# Nanobody contacts on a Bacteroidales PqqD family protein

The nanobody covers a mostly helical surface of its target, a PqqD family protein from Bacteroidales. The surface mixes hydrophobic and acidic side chains and takes in two short stretches of loop.

Target sequence: MKVKPGFKLLTVCGEHMVISEGVENINFDNIISMNESAAYLWQHAQSCPSFTIDDLVEWMVQEYDVESSVAAIDCKDIANQWESAGLIEPD

Starting nanobody sequence: QVQLVEYGGGSVQAGGYLRLSCVASGSIDRIVTMGWYRQAPGKERELVASITRRGRTDYADSVKGRFTISRDNAKNTVYLQMNSLKPEDTAVYYCAATVIGFNSPPYWGQGTQVTVSS

Structure prediction before any mutation:
């Protein structure tokens, strides 16, 4: 999996959102909100040429010390939500 | 589901101290961050302090050097030690917990009143 080009993460007053880069007027209807954990994973994923669900799980465990079996369920859901929102594509 | 219960609120004179605690129960294995927010009358709720499972902390500028957040992972409890209290610290203090997820909102406690008198 890889992040599509042209997206930027913004954090404003503790709120995390992804917007399309190069939009001269930001349309708030095109904002994709994320919580802290998904935003953390997004920053790692966007810095890589490609990533897997196992990469997401490893990053989650390293940052937050959660059990890998617990993280795997949520990381799979996060990746599915990113795909449904049009943020990622297959390799 | 995560449930959060706050303890330790009350009234104190300026320059005094209080210690708040927050006990988490339910699906606690998914919690990544716990913290304290406060809301004074007529103001928006603001972050006071937060702590991750690994112990990484963040503080509002207005409380740095006076407040200390800590956690006991074995008890699923987060503490806020509040020293050198000022009348401006008067607010309802809320415990919050963020879980793993795409955009899951935080879980909130019911809040505890802290009142600092001159």
């Amino acid at each position: 999996m890889k992040v599509k080009p042209g997206f930027k993460l913004l954090t404003v007053c503790g709120e995390h959102m992804v917007i399309s880069e190069g939009v001269e007027n930001i349309n708030f209807d095109n904002i994709i909100s994320m919580n802290e954990s998904a935003a953390y994973l997004w920053q790692h994923a966007q810095s890589c040429p490609s990533f897997t669900i196992d990469d997401l799980v490893e990053w989650m465990v390293q940052e937050y010390d959660v059990e890998s079996s617990v993280a795997a369920i949520d990381c799979k859901d996060i990746a599915n939500q990113w795909e449904s929102a049009g943020l990622i594509e297959p390799d | 589901q995560v449930q959060l219960v706050e303890y330790g609120g009350g009234s104190v004179q300026a320059g005094g101290y209080l210690r708040l605690s927050c006990v988490a129960s339910g699906s606690i294995d998914r919690i990544v961050t716990m913290g304290w927010y406060r809301q004074a009358p007529g103001k928006e709720r603001e972050l006071v302090a937060s702590i991750t499972r690994r112990g990484r902390t963040d503080y509002a500028d207005s409380v740095k050097g006076r407040f200390t957040i800590s956690r006991d992972n074995a008890k699923n409890t987060v503490y806020l030690q509040m020293n050198s209290l000022k009348p401006e610290d008067t607010a309802v203090y809320y415990c919050a917990a963020t879980v793993i997820g795409f955009n899951s909102p935080p879980y909130w406690g019911q809040g505890t009143q802290v009142t600092v008198s001159s």

All structures and outcomes here come from a structural model, so they are plausible predictions that no experiment has checked. Numbering is sequential along each chain, and residues belong to the nanobody unless marked as the target's. Each step applies one or more substitutions to the baseline, meaning the best design so far.

## CDR1 and CDR3 against the target helices

Step 1 combines I28T and V32I in CDR1. Ile28 has no lasting contact with the target, while Val32 rests against target Tyr64. Predicted binding is improved, and both substitutions enter the baseline. Thr28 makes no steady contact either, but Ile32 keeps target Tyr64 and also reaches target Glu36 and Ser37. Its extra carbon probably fills a gap, although neither substitution is tested alone.

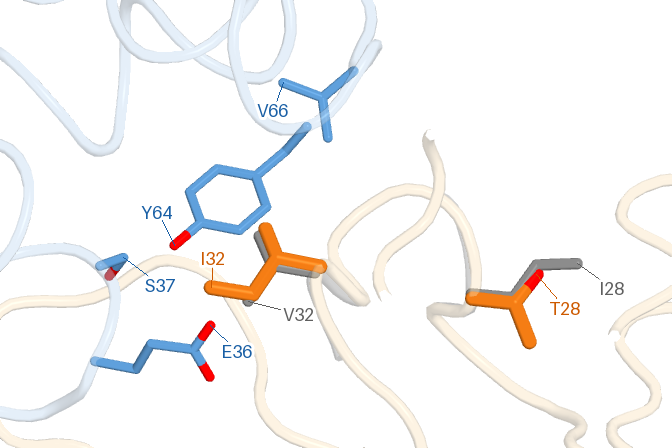
V32I and I28T with target Glu36, Ser37 and Tyr64, showing old side chains in gray, new ones in orange and target residues in blue. Dashes in these pictures mark polar contacts in a single prediction; the text follows the consensus of the predictions, so the two can differ.

Step 2 is I100H in CDR3, where Ile100 sits among target Met60, Val66, Ala71 and Asp74. Predicted binding is sharply reduced. The variant cannot be placed reliably on the target, so its contacts are unknown. A flat, polar histidine ring is probably a poor match for this largely hydrophobic patch.

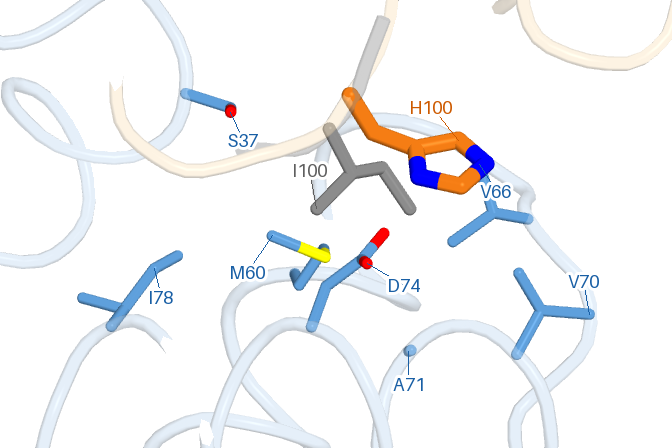
I100H among target Met60, Val66, Ala71 and Asp74.

Step 3, R30Q, replaces the CDR1 arginine that forms a salt bridge with target Asp74. The result is a large reduction in predicted binding. Gln30 only grazes target Val70, and several contacts in the other loops shift. Being shorter and neutral, glutamine cannot reproduce the charge pairing, which is the likely cause.

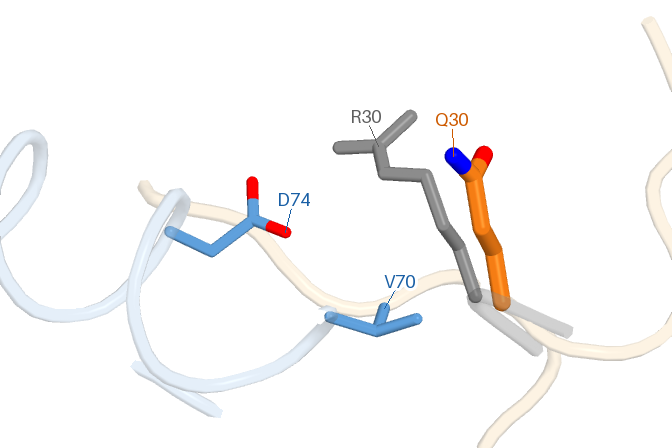
R30Q beside target Val70 and Asp74.

Step 4 makes G101L in CDR3, where the backbone of Gly101 hydrogen bonds to target Ser37. Predicted binding is greatly reduced, and no dependable arrangement of the complex emerges. With the backbone this close to the target, there may be too little room for leucine.

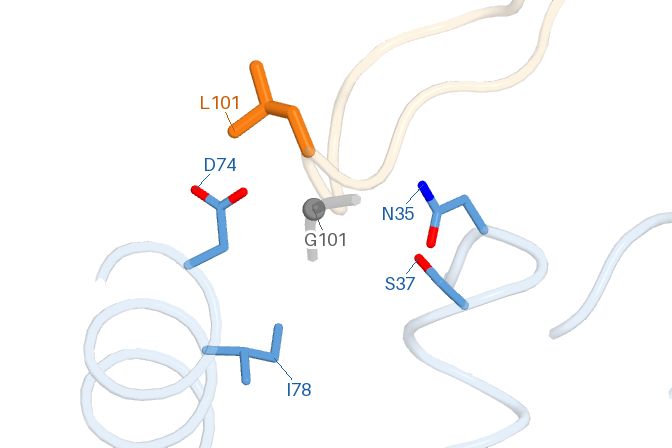
G101L with target Asn35, Ser37, Asp74 and Ile78.

Step 5 is T98R, at a CDR3 threonine that only brushes target Asn35 and Glu36. It strongly reduces predicted binding. Arg98 has just a marginal contact with target Glu36 and forms no salt bridge, while Thr52 and Arg54 in CDR2 lose some of their packing. The long side chain may shift how the loops sit, and an acidic neighbor is no guarantee that arginine will pair with it.

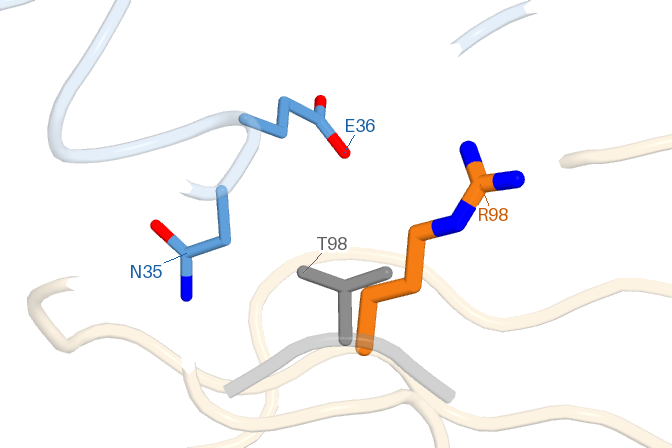
T98R near target Asn35 and Glu36.

## Around target Tyr64 and the Ser33–Asn35 loop

Step 6 pairs I32F with R54W. Ile32 contacts target Glu36, Ser37 and Tyr64. Arg54 lies along target Gln62 through Asp65 and hydrogen bonds to the backbone of that glutamine. Predicted binding is heavily reduced, and the variant's position on the target is uncertain. The aromatic rings may crowd the area around target Tyr64, but their separate effects cannot be told apart.

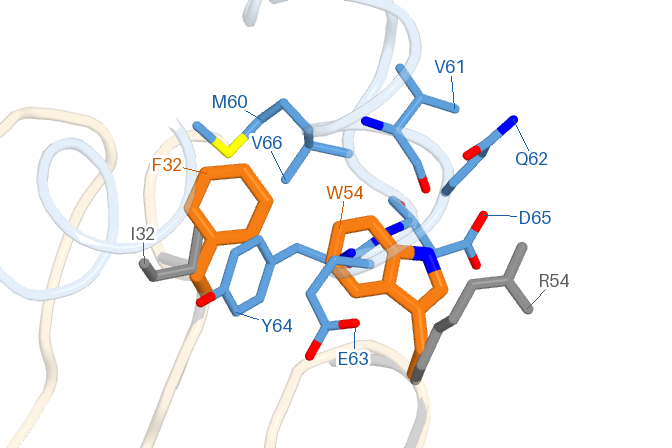
R54W and I32F, with the variant overlaid on the earlier design's pose, beside target Met60 through Val66.

Step 7, N103Y, changes a CDR3 asparagine in faint contact with target Ser33, Met34 and Asn35. Predicted binding is reduced by a wide margin. Tyr103 does settle against target Ser33 and Met34, but Ser104 loses its backbone hydrogen bond to target Asn35, and Thr52 leaves target Tyr64. The ring seems to gain its contacts at the expense of more useful ones.

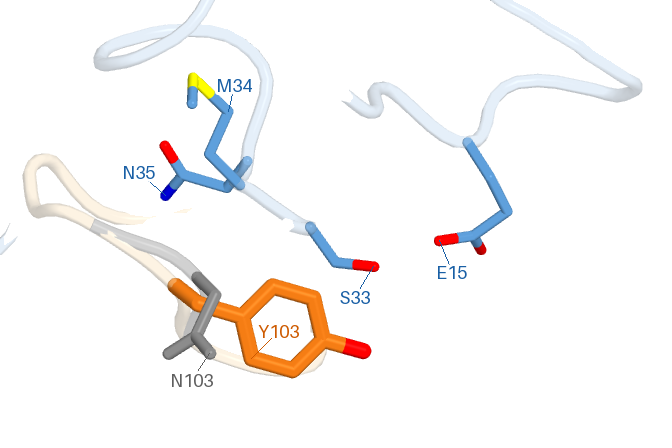
N103Y alongside target Ser33, Met34 and Asn35.

Step 8 is T52S, which removes a methyl group from a CDR2 residue lying against target Tyr64. Predicted binding is reduced. Ser52 holds no steady contact, and Arg54 and Ile100 also lose some packing. The methyl probably supplies the contact with the tyrosine ring and helps seat the nanobody.

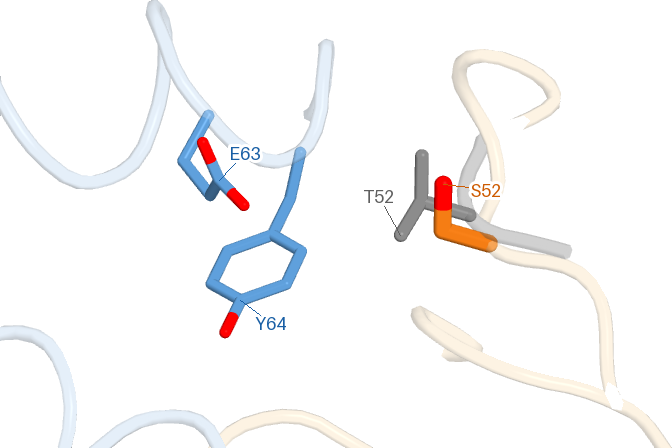
T52S next to target Glu63 and Tyr64.

Step 9 combines T33F and F102V. Thr33 in CDR1 hydrogen bonds to target Glu36. Phe102 in CDR3 nestles among the target's Ile32, Met34, Gln81 and Trp82, and its backbone hydrogen bonds to that of target Asn35. Together the substitutions greatly reduce predicted binding, leaving no trustworthy model of the complex. Phenylalanine lacks threonine's hydroxyl and valine fills much less space than an aromatic ring, so either could be responsible.

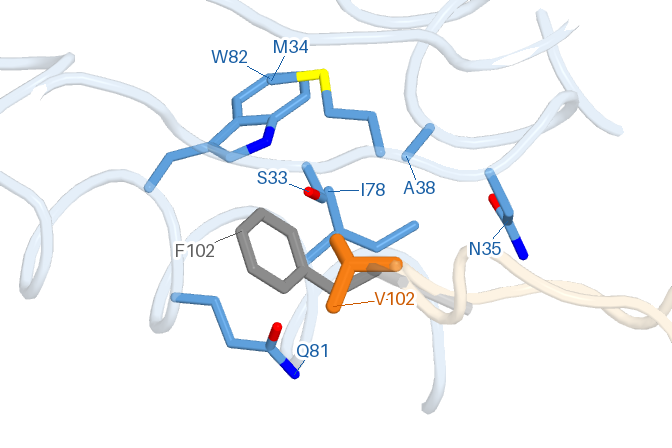
F102V with target Met34, Asn35, Gln81 and Trp82.

Step 10, I32G, removes the nanobody side chain that spans target Glu36, Ser37 and Tyr64. A steep reduction in predicted binding follows, and the variant has no well-defined placement. Glycine presumably leaves a gap and loosens CDR1. This supports a packing role for position 32, without proving which substitution helps in step 1.

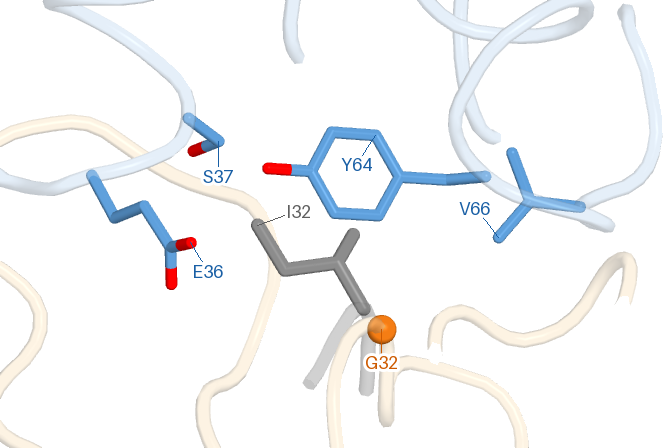
I32G facing target Glu36, Ser37 and Tyr64.

Step 11 joins R54I to T98H. Arg54 runs along target Gln62 through Asp65, and Thr98 is at the fringe of target Asn35 and Glu36. The pair reduces predicted binding. Ile54 retains only target Glu63, and His98 scarcely reaches target Glu36. Losing arginine's reach and its hydrogen bond to the target backbone is a plausible cause, though the histidine may contribute.

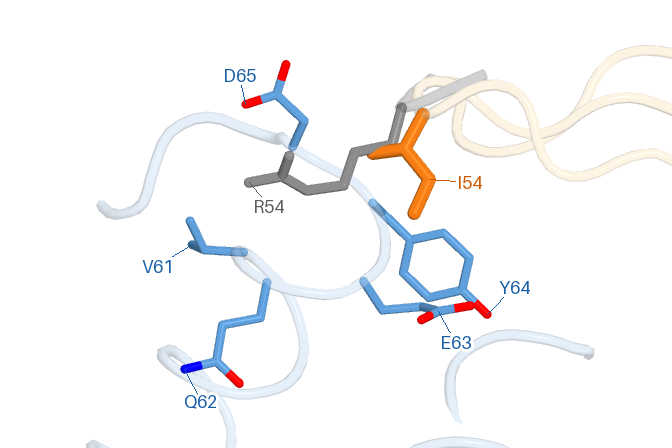
R54I beside target Val61 through Asp65.

## CDR3 around target Asn35 and Ser37

Step 12 is G101S, at the glycine whose backbone bonds to target Ser37. This improves predicted binding, and G101S joins I28T and V32I in the baseline. Ser101 keeps the backbone hydrogen bond and adds no contact, while Arg54 loses its packing against target Gln62. These changes do not explain the gain. Serine may be small enough to fit while making the loop less flexible.

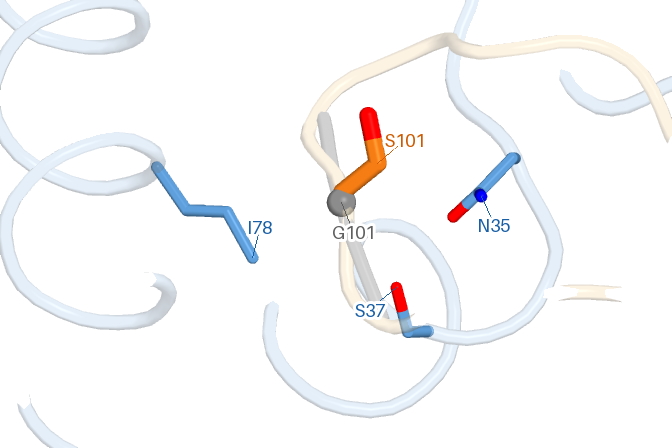
G101S with target Asn35, Ser37 and Ile78.

Step 13, S101Q, lengthens the side chain at the same position, whose backbone is still bonded to target Ser37. Predicted binding is severely reduced, with no reliable placement of the nanobody. Polar glutamine fares like hydrophobic leucine, which points to size as the problem.

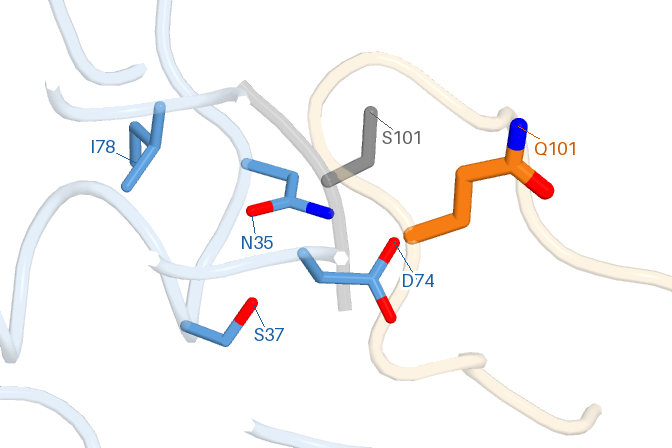
S101Q amid target Asn35, Ser37, Asp74 and Ile78.

Step 14 makes V99I and S101N. The backbones of Val99 and Ser101 hydrogen bond to target Asn35 and Ser37, respectively. Predicted binding is much reduced. Both original bonds disappear: Ile99 merely skims target Ser37, and the Asn101 backbone bonds to target Asn35 instead. Asn103 also loses contact with target Met34. Added bulk at either position may push CDR3 out of alignment.

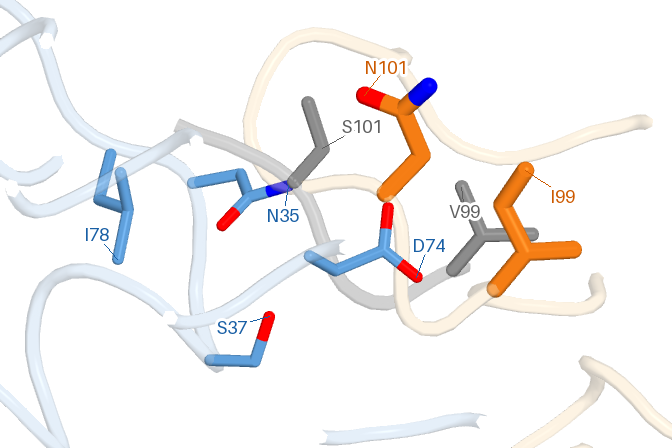
S101N and V99I near target Asn35 and Ser37.

Step 15 is N103F. In the current baseline, Asn103 lies against target Met34. The substitution brings a large reduction in predicted binding. Phe103 contacts target Ser33 instead, with no other contact changes to explain so big an effect. Taken with the tyrosine result, it suggests that aromatic rings suit this position poorly.

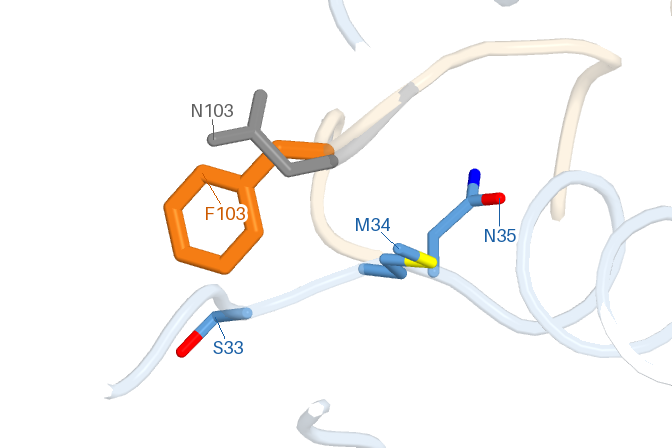
N103F beside target Ser33, Met34 and Asn35.

Step 16 combines I100L and F102E. Ile100 contacts target Met60, Val66, Ala71 and Asp74, and Phe102 contacts the target's Ile32, Met34, Gln81 and Trp82. Predicted binding is sharply reduced, and the modelled complex is too uncertain to read. Putting a negative charge in a mostly hydrophobic site is probably costly, but leucine's different branching could matter too.

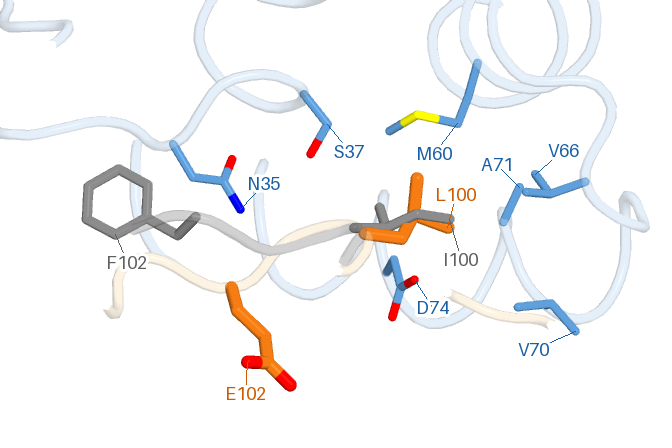
I100L and F102E with target Asn35, Met60, Val66 and Asp74.

## Target Glu63 and the neighboring helical surface

Step 17 pairs I32F with R56H. Ile32 touches target Glu36, Ser37 and Tyr64, while Arg56 in CDR2 forms a salt bridge with target Glu63. Predicted binding is strongly reduced. Phe32 keeps the isoleucine's partners and adds target Tyr40 and Met60, but His56 hardly reaches target Glu63, and Asp29, Arg53 and Ile100 lose some packing. The missing salt bridge, displacement by the larger ring, or both may outweigh the new contacts.

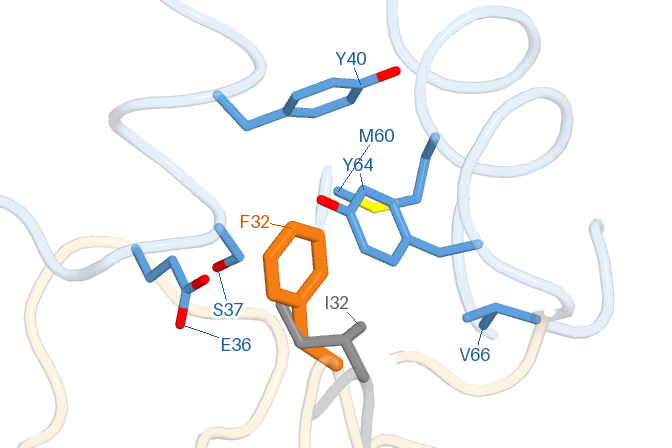
I32F among target Glu36, Ser37, Tyr40, Met60 and Tyr64.

Step 18, S101M, puts methionine in place of the serine whose backbone bonds to target Ser37. The reduction in predicted binding is large, and the nanobody finds no convincing position. Even a flexible, unbranched side chain appears too big here at this length.

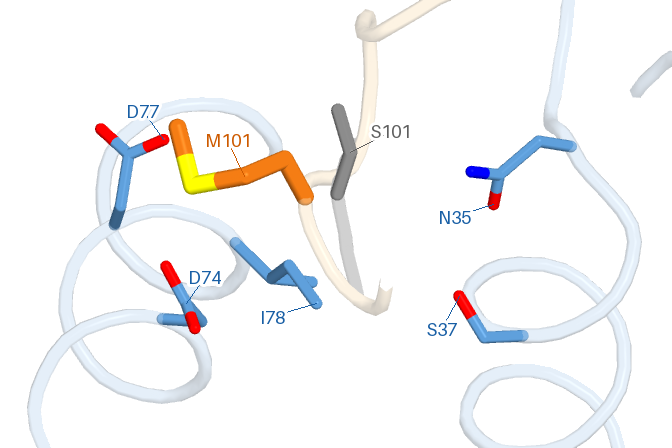
S101M with target Asn35, Ser37, Asp74, Asp77 and Ile78.

Step 19 combines R56H and I100T, changing the partner of target Glu63 and the isoleucine that meets target Met60, Val66, Ala71 and Asp74. Predicted binding is greatly reduced. No contacts can be assigned with confidence. The variant probably gives up both a salt bridge and hydrophobic packing, and neither loss can be singled out.

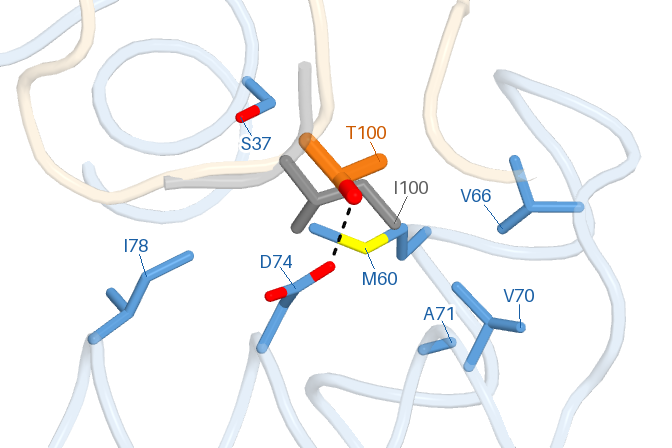
I100T among target Met60, Val66, Ala71 and Asp74.

## The whole interface

The best design is the baseline from step 12, carrying I28T, V32I and G101S. Its predicted binding is greatly improved over the start, and its interface is modelled with confidence.

Final nanobody sequence: QVQLVEYGGGSVQAGGYLRLSCVASGSTDRIITMGWYRQAPGKERELVASITRRGRTDYADSVKGRFTISRDNAKNTVYLQMNSLKPEDTAVYYCAATVISFNSPPYWGQGTQVTVSS

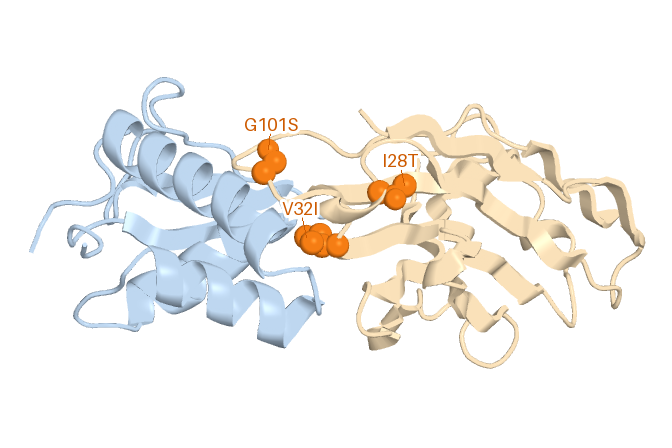
The final complex, with the target in pale blue, the nanobody in pale orange and side chains that differ from the start as orange spheres.

The predictions favor a CDR3 that fits closely, with aliphatic Ile100 against target Met60, Val66 and Ala71, and aromatic Phe102 against target Met34 and Trp82. The backbone at positions 99, 101, 102 and 104 hydrogen bonds to target Asn35 or Ser37. Position 101 does best with a very small residue, and serine is preferred to glycine.

In CDR1 and CDR2, they favor medium-sized, branched side chains against target Tyr64, namely isoleucine at 32 and threonine at 52. Arg30 supplies the positive charge for target Asp74. Thr33, Arg54 and Arg56 provide polar partners for target Glu36, Gln62 and Glu63, though the evidence for keeping them comes only from paired substitutions.

The predictions argue against anything larger than serine at 101, polar replacements at 100 or 102, aromatic rings at 103, bulky residues at 98, and glycine or possibly phenylalanine at 32. On this surface, they favor small additions that preserve the existing salt bridges and backbone hydrogen bonds.